# Designing a minibinder for a bacterial Rieske 2Fe-2S domain-containing protein

Target sequence: MADDGFVTVARLDDIPAGSVTSVQAGEEEIALAHCDGGFYAVQGHCLHLQGPLGEGHLEGCVLTCPWHGWQYDVRTGKNEFDLAIQLRTYDVQVENGEVRVRVSAGSG

Starting binder sequence: QFYLEFGKLSREEFEEFLETYMAKRYKGFRKWLYEKLKKEGLSEKEIKEEIEERMEEMKEALMEMYERILNR

Predicted starting complex, target first:
Amino acid sequence: MADDGFVTVARLDDIPAGSVTSVQAGEEEIALAHCDGGFYAVQGHCLHLQGPLGEGHLEGCVLTCPWHGWQYDVRTGKNEFDLAIQLRTYDVQVENGEVRVRVSAGSG
Amino acid sequence: QFYLEFGKLSREEFEEFLETYMAKRYKGFRKWLYEKLKKEGLSEKEIKEEIEERMEEMKEALMEMYERILNR
Repeated sequence: MADDGFVTVARLDDIPAGSVTSVQAGEEEIALAHCDGGFYAVQGHCLHLQGPLGEGHLEGCVLTCPWHGWQYDVRTGKNEFDLAIQLRTYDVQVENGEVRVRVSAGSG
Repeated sequence: QFYLEFGKLSREEFEEFLETYMAKRYKGFRKWLYEKLKKEGLSEKEIKEEIEERMEEMKEALMEMYERILNR
């Protein structure tokens, strides 16, 4: 398998539809969400005060930070109230029952 | 849609809107938080108090965001 910058972060079966969890990709903490028939990966910490997004609540594809309730669309990383606020997003690949995330320098 | 109308509301009008909006927008979050706190062993009274405090903190955070937009 060619090295394309993707690392496996989870098994597909461990992340039910409608859920979000924290995963580690290299040294990066990532919030991995399963919604809209797909997987979406955003930076693991909220841009408000660094709340742990992977421990928050996912409703549809809207992720609510558990600390102060900032909300993001995980498909775009954009804040639901102020579109100038946007999380870093990561490419996600599902292959052979594995969820893989690209963390290379060029992913941003 | 939501942010397209920020500039039309006074601060007081936005705060009133926000209270009604949060009741709808965070219904799922409140249910999720209720179940989480129940699993952690909190009493019904403790859960109610914690949720009320959290929602007030969240309202303050949204007012902060509104002020950021007004100063843009």

Every structure and outcome here comes from a predictive model, and no binding was measured.

## Phe2Lys/Glu64Leu

What happens to the starting design, our first baseline, with Phe2Lys in helix 1 and Glu64Leu in helix 3? Computed binding goes down. Binder Phe2 rests against target Phe81, and Glu64 grazes target His48, but neither new residue keeps a contact. Binder Phe6 now reaches target Phe81, apparently without making up the loss.

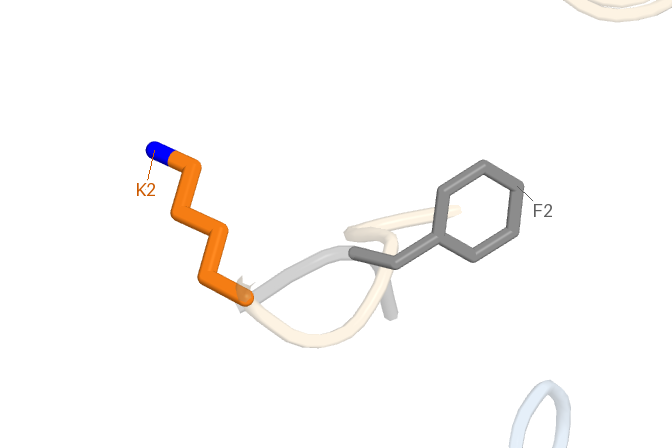
Phe2Lys, with the old binder overlaid on the new pose, has no target residue near enough to draw; in close-ups, old side chains are gray, new ones orange and target residues blue. Dashes in these pictures mark polar contacts in a single prediction; a bond that most other predictions lack is treated as absent in the text.

## Tyr26Phe/Arg72Lys

How do two conservative replacements fare, Tyr26Phe in helix 2 and Arg72Lys at the binder's end? The pair is predicted to weaken binding greatly. Binder Tyr26 lies against target Thr64, Gly69 and Gln71 and hydrogen-bonds to the Gly69 backbone. Phenylalanine, lacking the hydroxyl, keeps only Thr64 and Gln71. Lys72 also loses arginine's salt bridge to target Asp82, although binder Arg68 forms one instead.

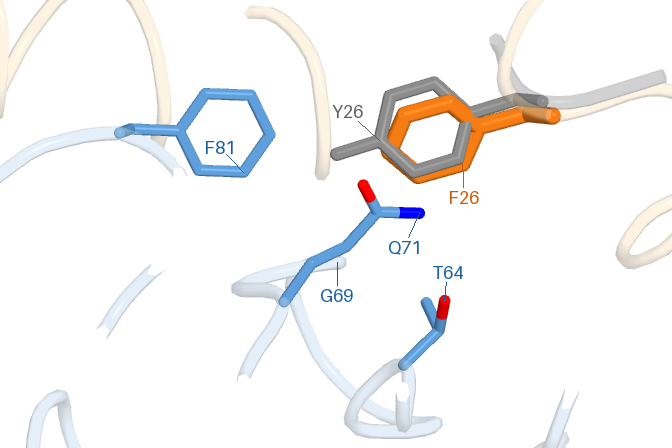
Tyr26Phe beside target Thr64, Gly69, Gln71 and Phe81.

## Tyr26Ser/Leu62Val

What about smaller side chains, with Tyr26Ser/Leu62Val? This variant ranks far lower, and its position on the target is too uncertain to read new contacts. Serine has a hydroxyl but lacks tyrosine's ring and reach, while valine is shorter than binder Leu62, which leans on target Phe81. Either loss could unsettle the complex.

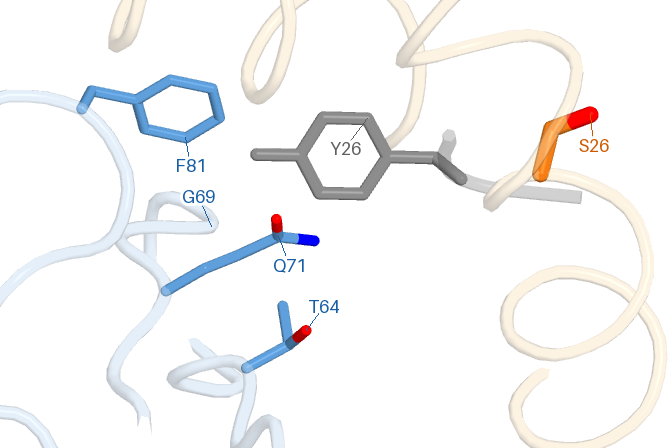
Tyr26Ser with target Thr64, Gly69, Gln71 and Phe81.

## Leu62Ile/Glu64Lys

How does helix 3 respond to Leu62Ile/Glu64Lys? The result is a much poorer predicted binder. Ile62 still meets target Phe81, but Lys64 loses the light touch on target His48, and binder Arg25 no longer nestles against target Gln71. Isoleucine's different branching or the reversed charge may matter, though these modest contact changes hardly explain so large a drop.

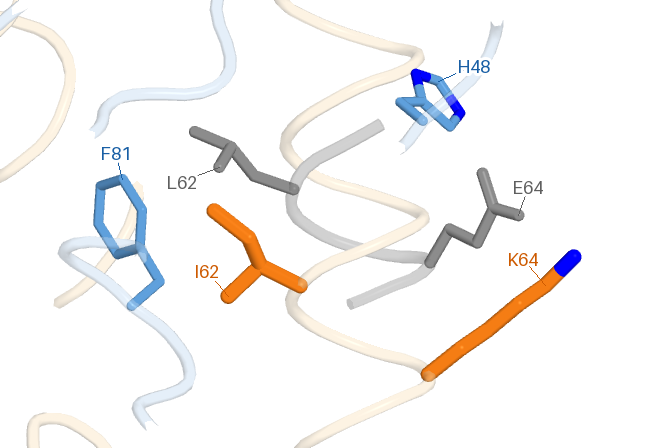
Leu62Ile/Glu64Lys near target His48 and Phe81.

## Arg54Phe

What does Arg54Phe, also in helix 3, do alone? It underperforms in silico. Binder Arg54 hydrogen-bonds to the backbone of target Pro66. Phenylalanine spreads across target Pro66, Trp67, His68 and Gly69 but cannot make that bond, and binder Arg25 again loses its snug fit with target Gln71. Broader contact seems a poor trade for a well-placed hydrogen bond here.

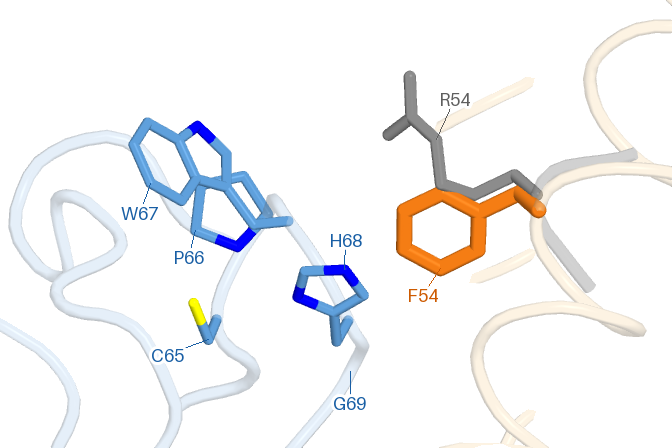
Arg54Phe alongside target Cys65, Pro66, Trp67, His68 and Gly69.

## Phe29Tyr/Arg72Phe

Where does Phe29Tyr/Arg72Phe rank? It falls far below the baseline. Binder Phe29, in helix 2, covers target His57, Thr64 and Pro66, whereas tyrosine retains only Thr64, perhaps because its hydroxyl fits poorly. Uncharged Phe72 gives up the salt bridge to target Asp82. With both sites disturbed, neither can be singled out.

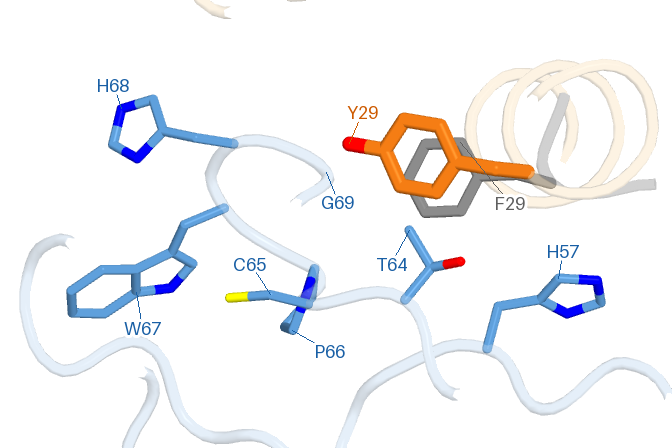
Phe29Tyr with target His57 and the stretch from Thr64 to Gly69.

## Ser10Asn/Ala61Ser

What follows from Ser10Asn in a loop and Ala61Ser in helix 3? Together they are predicted to strengthen binding, and both enter the baseline. Binder position 10 makes no lasting target contact either way. Ala61 only brushes target His48, His68 and Trp70, while Ser61 hydrogen-bonds to Trp70. Adding a polar group with little bulk is a plausible explanation, though this trial does not isolate it.

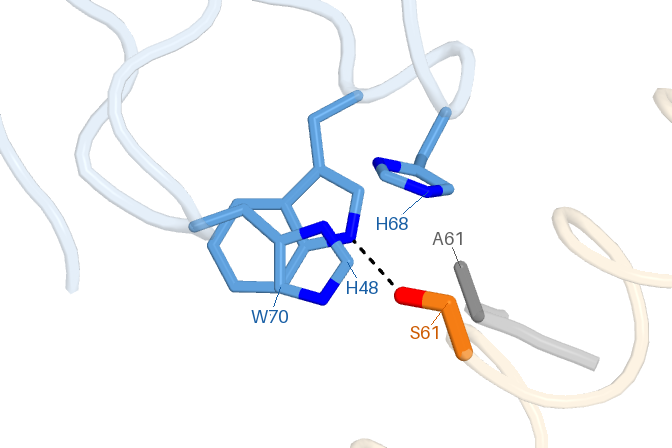
Ala61Ser among target His48, His68 and Trp70.

## Arg54Glu/Arg68Lys

How does this baseline take Arg54Glu/Arg68Lys? Computed binding drops sharply. Glu54 merely skims target Pro66 and Trp67, and Lys68 loses arginine's faint contact with target Trp70. Like phenylalanine, glutamate's charged side chain cannot donate a hydrogen bond to the target's Pro66 backbone. That suggests binder position 54 needs a donor, although Arg68Lys may share the cost.

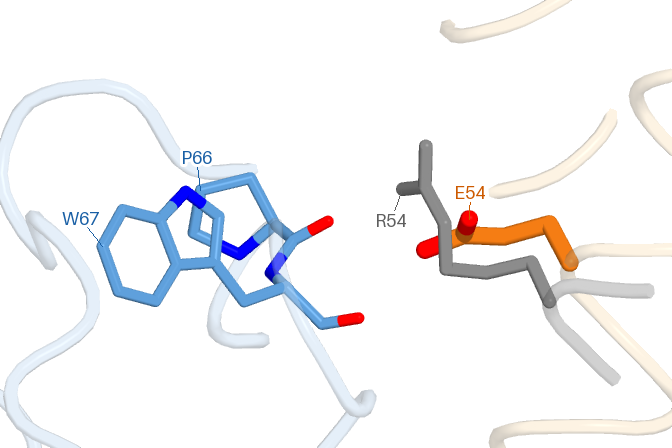
Arg54Glu next to target Pro66 and Trp67.

## Tyr26Phe/Gly28Ala

What if Tyr26Phe is paired with Gly28Ala, in the same helix? The variant ranks much lower. Binder position 28 grazes target His57 and Glu59 both before and after. Phe26 again keeps target Thr64 and Gln71 but loses Gly69 and its backbone hydrogen bond. Two large drops with different partners point toward the missing hydroxyl.

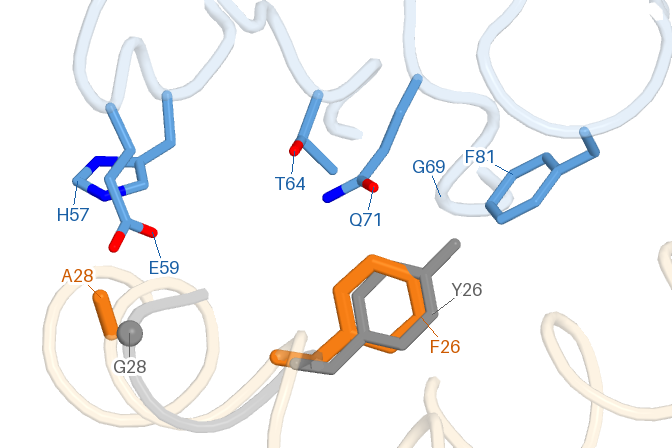
Tyr26Phe/Gly28Ala with target His57, Glu59, Thr64, Gly69, Gln71 and Phe81.

## Gln1Phe/Arg25Tyr

What comes of two new aromatic rings, through Gln1Phe/Arg25Tyr? The design underperforms badly in silico. Binder Arg25, in helix 2, hydrogen-bonds to target Gln71 and forms a salt bridge with Glu80. Neutral Tyr25 only brushes target Glu59 and Gln71, and Phe1 loses glutamine's contact with target Leu83. Binder Tyr21 gains a hydrogen bond to target Gln71 and Leu18 reaches target Phe81, but neither replaces the charge pairing.

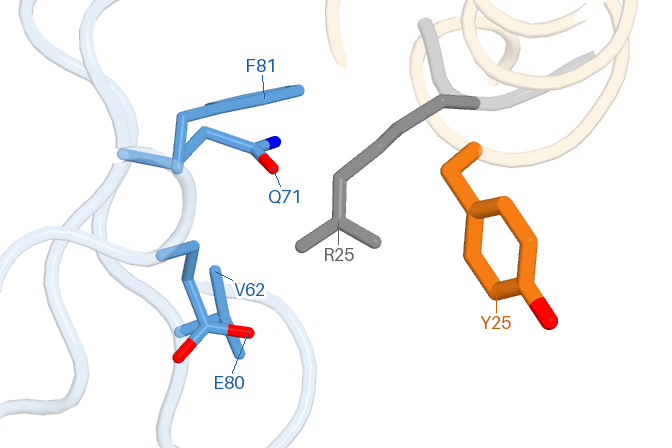
Arg25Tyr near target Val62, Gln71, Glu80 and Phe81.

## Gln1Asn/Tyr26Met

How does Gln1Asn/Tyr26Met compare? It is a far poorer predicted binder. Asn1 makes lighter contact with target Leu83, and Met26, with neither ring nor hydroxyl, loses target Gly69 and only skims Thr64 and Gln71. The hydrogen bond to target Gln71 passes from binder Arg25 to Tyr21, and binder Ile69 leaves target Asp82. Tyr26 may therefore help position its neighbors too.

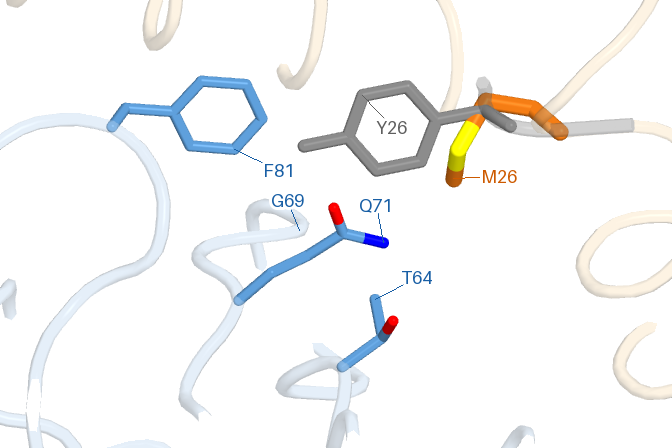
Tyr26Met facing target Thr64, Gly69, Gln71 and Phe81.

## Met58Val

What is the effect of Met58Val in helix 3? Computed binding goes up, and valine joins the baseline. Binder Met58 presses against target His68 and Gly69, which Val58 touches only lightly. Elsewhere, binder Met65 reaches target Ile85, Ile69 reaches target Phe81, and Arg25 gains a backbone hydrogen bond with target Gln71, though Ser61 loses its bond to target Trp70. The shorter side chain may let the helices settle more favorably.

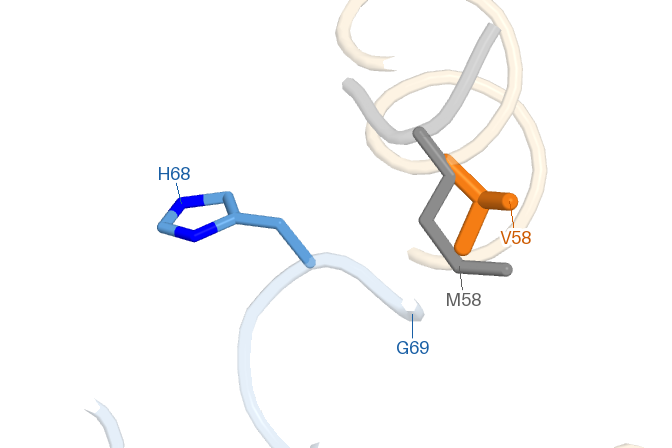
Met58Val beside target His68 and Gly69.

## Phe29Leu/Ile69Asn

What happens with Phe29Leu/Ile69Asn? The pair is predicted to weaken binding substantially. Leu29 keeps target His57 and Thr64 but, like tyrosine earlier, misses Pro66. Binder Ile69, in helix 3, sits against target Phe81 and Asp82, while asparagine offers only a hydrogen bond to Asp82. The new bond apparently cannot offset the nonpolar contact lost at the two positions.

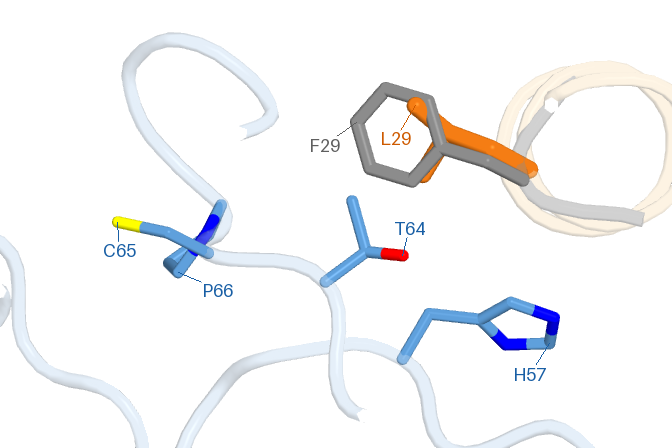
Phe29Leu with target His57, Thr64, Cys65 and Pro66.

## Glu64Ala/Arg72Gln

How does the binder fare with two charges removed by Glu64Ala/Arg72Gln? It ranks lower. Ala64 loses touch with target His48, and neutral Gln72 cannot keep the salt bridge to target Asp82. Binder Ile69 also slips off target Phe81, although Ser61 regains its bond to target Trp70. The lost salt bridge is a likely contributor.

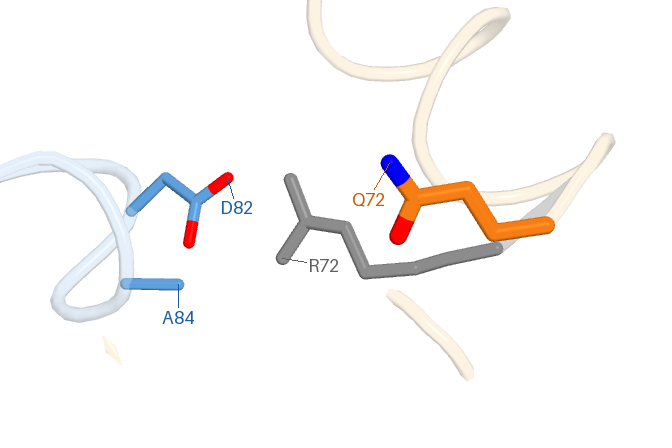
Arg72Gln near target Asp82 and Ala84.

## Val58Phe/Glu64Pro

What do Val58Phe/Glu64Pro do within helix 3? Computed binding falls steeply. Phe58 makes fuller contact than valine, covering target His68, Gly69 and Trp70, while Pro64 loses target His48. Farther along, binder Ile69 leaves target Phe81 and Asp82, and Arg72 loses its salt bridge. Proline disrupts helical hydrogen bonding and a bulky ring could push the helix outward, so either might displace its end.

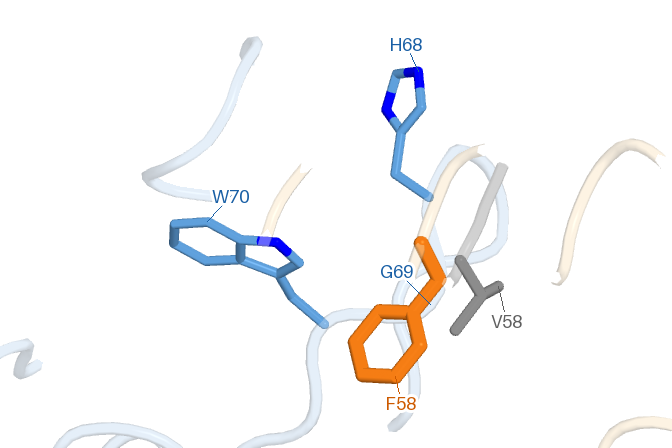
Val58Phe against target His68, Gly69 and Trp70.

## Gln1Ser

What does Gln1Ser do by itself? Predicted binding is essentially unchanged, and the baseline keeps glutamine. Both side chains just graze target Leu83, suggesting that the binder's first residue contributes little in this design.

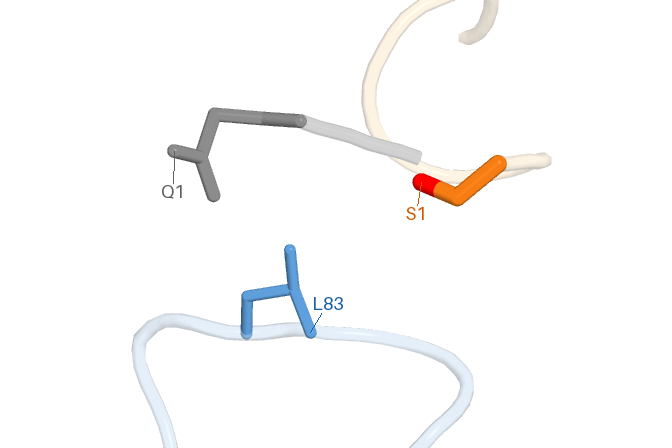
Gln1Ser near target Leu83, with the old binder overlaid on the new pose.

## Gln1Ser/Phe6Val

And if Gln1Ser comes with Phe6Val in helix 1? This variant outperforms the baseline in silico, and both replacements are kept. Ser1 drifts from target Leu83, and binder position 6 has no lasting target contact before or after. Binder Phe14 and Ile69 lose target Phe81, and Arg25 loses its backbone bond with target Gln71, so the contacts do not explain the gain. Since Gln1Ser alone was neutral, Phe6Val probably matters, by itself or in combination.

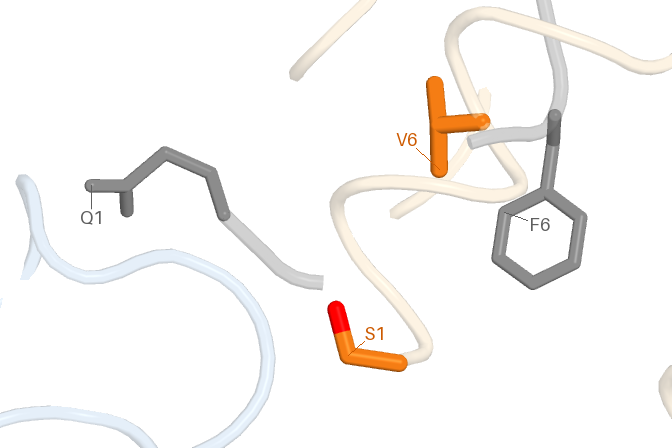
Gln1Ser/Phe6Val, with the old binder overlaid on the new pose and no target residue near enough to draw.

## What the predictions favor

The best design carries Gln1Ser/Phe6Val/Ser10Asn/Met58Val/Ala61Ser and is a far better predicted binder than the start, with a confidently modelled interface.

Final binder sequence: SFYLEVGKLNREEFEEFLETYMAKRYKGFRKWLYEKLKKEGLSEKEIKEEIEERMEEVKESLMEMYERILNR

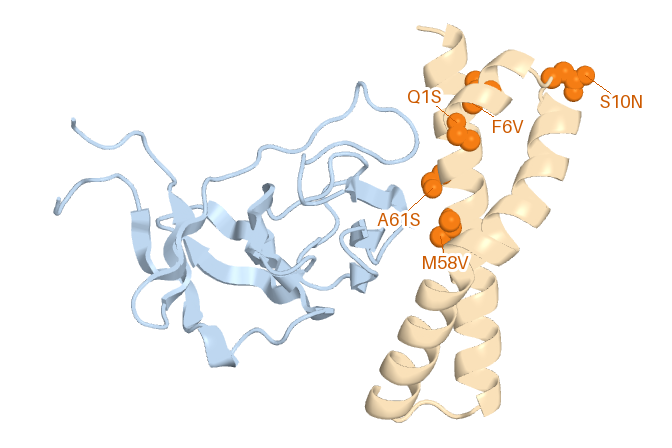
The final complex, with the target pale blue, the binder pale orange and side chains that differ from the start as orange spheres.

The predictions favor nonpolar cover for the target's Phe81, supplied by binder Phe2, Tyr21, Leu62 and Met65, with Met65 also reaching target Trp70 and Ile85. A second patch suits aromatic rings: binder Phe29 lies over target His57, Thr64 and Pro66, and Trp32 over target Gly56 and His57.

They also favor hydrogen-bond donors facing the target's backbone: binder Tyr26 for Gly69, Arg54 for Pro66 and, in the final model, Ser61 for His68. Binder Arg25 pairs with target Glu80 and bonds to Gln71, while Arg72 pairs with target Asp82, beside binder Ile69. Binder Glu64 ends up hydrogen-bonded to target His48. Much of this evidence comes from paired replacements, so individual contributions remain uncertain.

At binder position 58, the predictions prefer compact valine to larger side chains. They argue against losing Tyr26's ring or hydroxyl, replacing Phe29, swapping out the interface arginines, or putting proline in helix 3. Touching more of this target is not enough to improve predicted binding, especially when it costs a well-placed polar bond.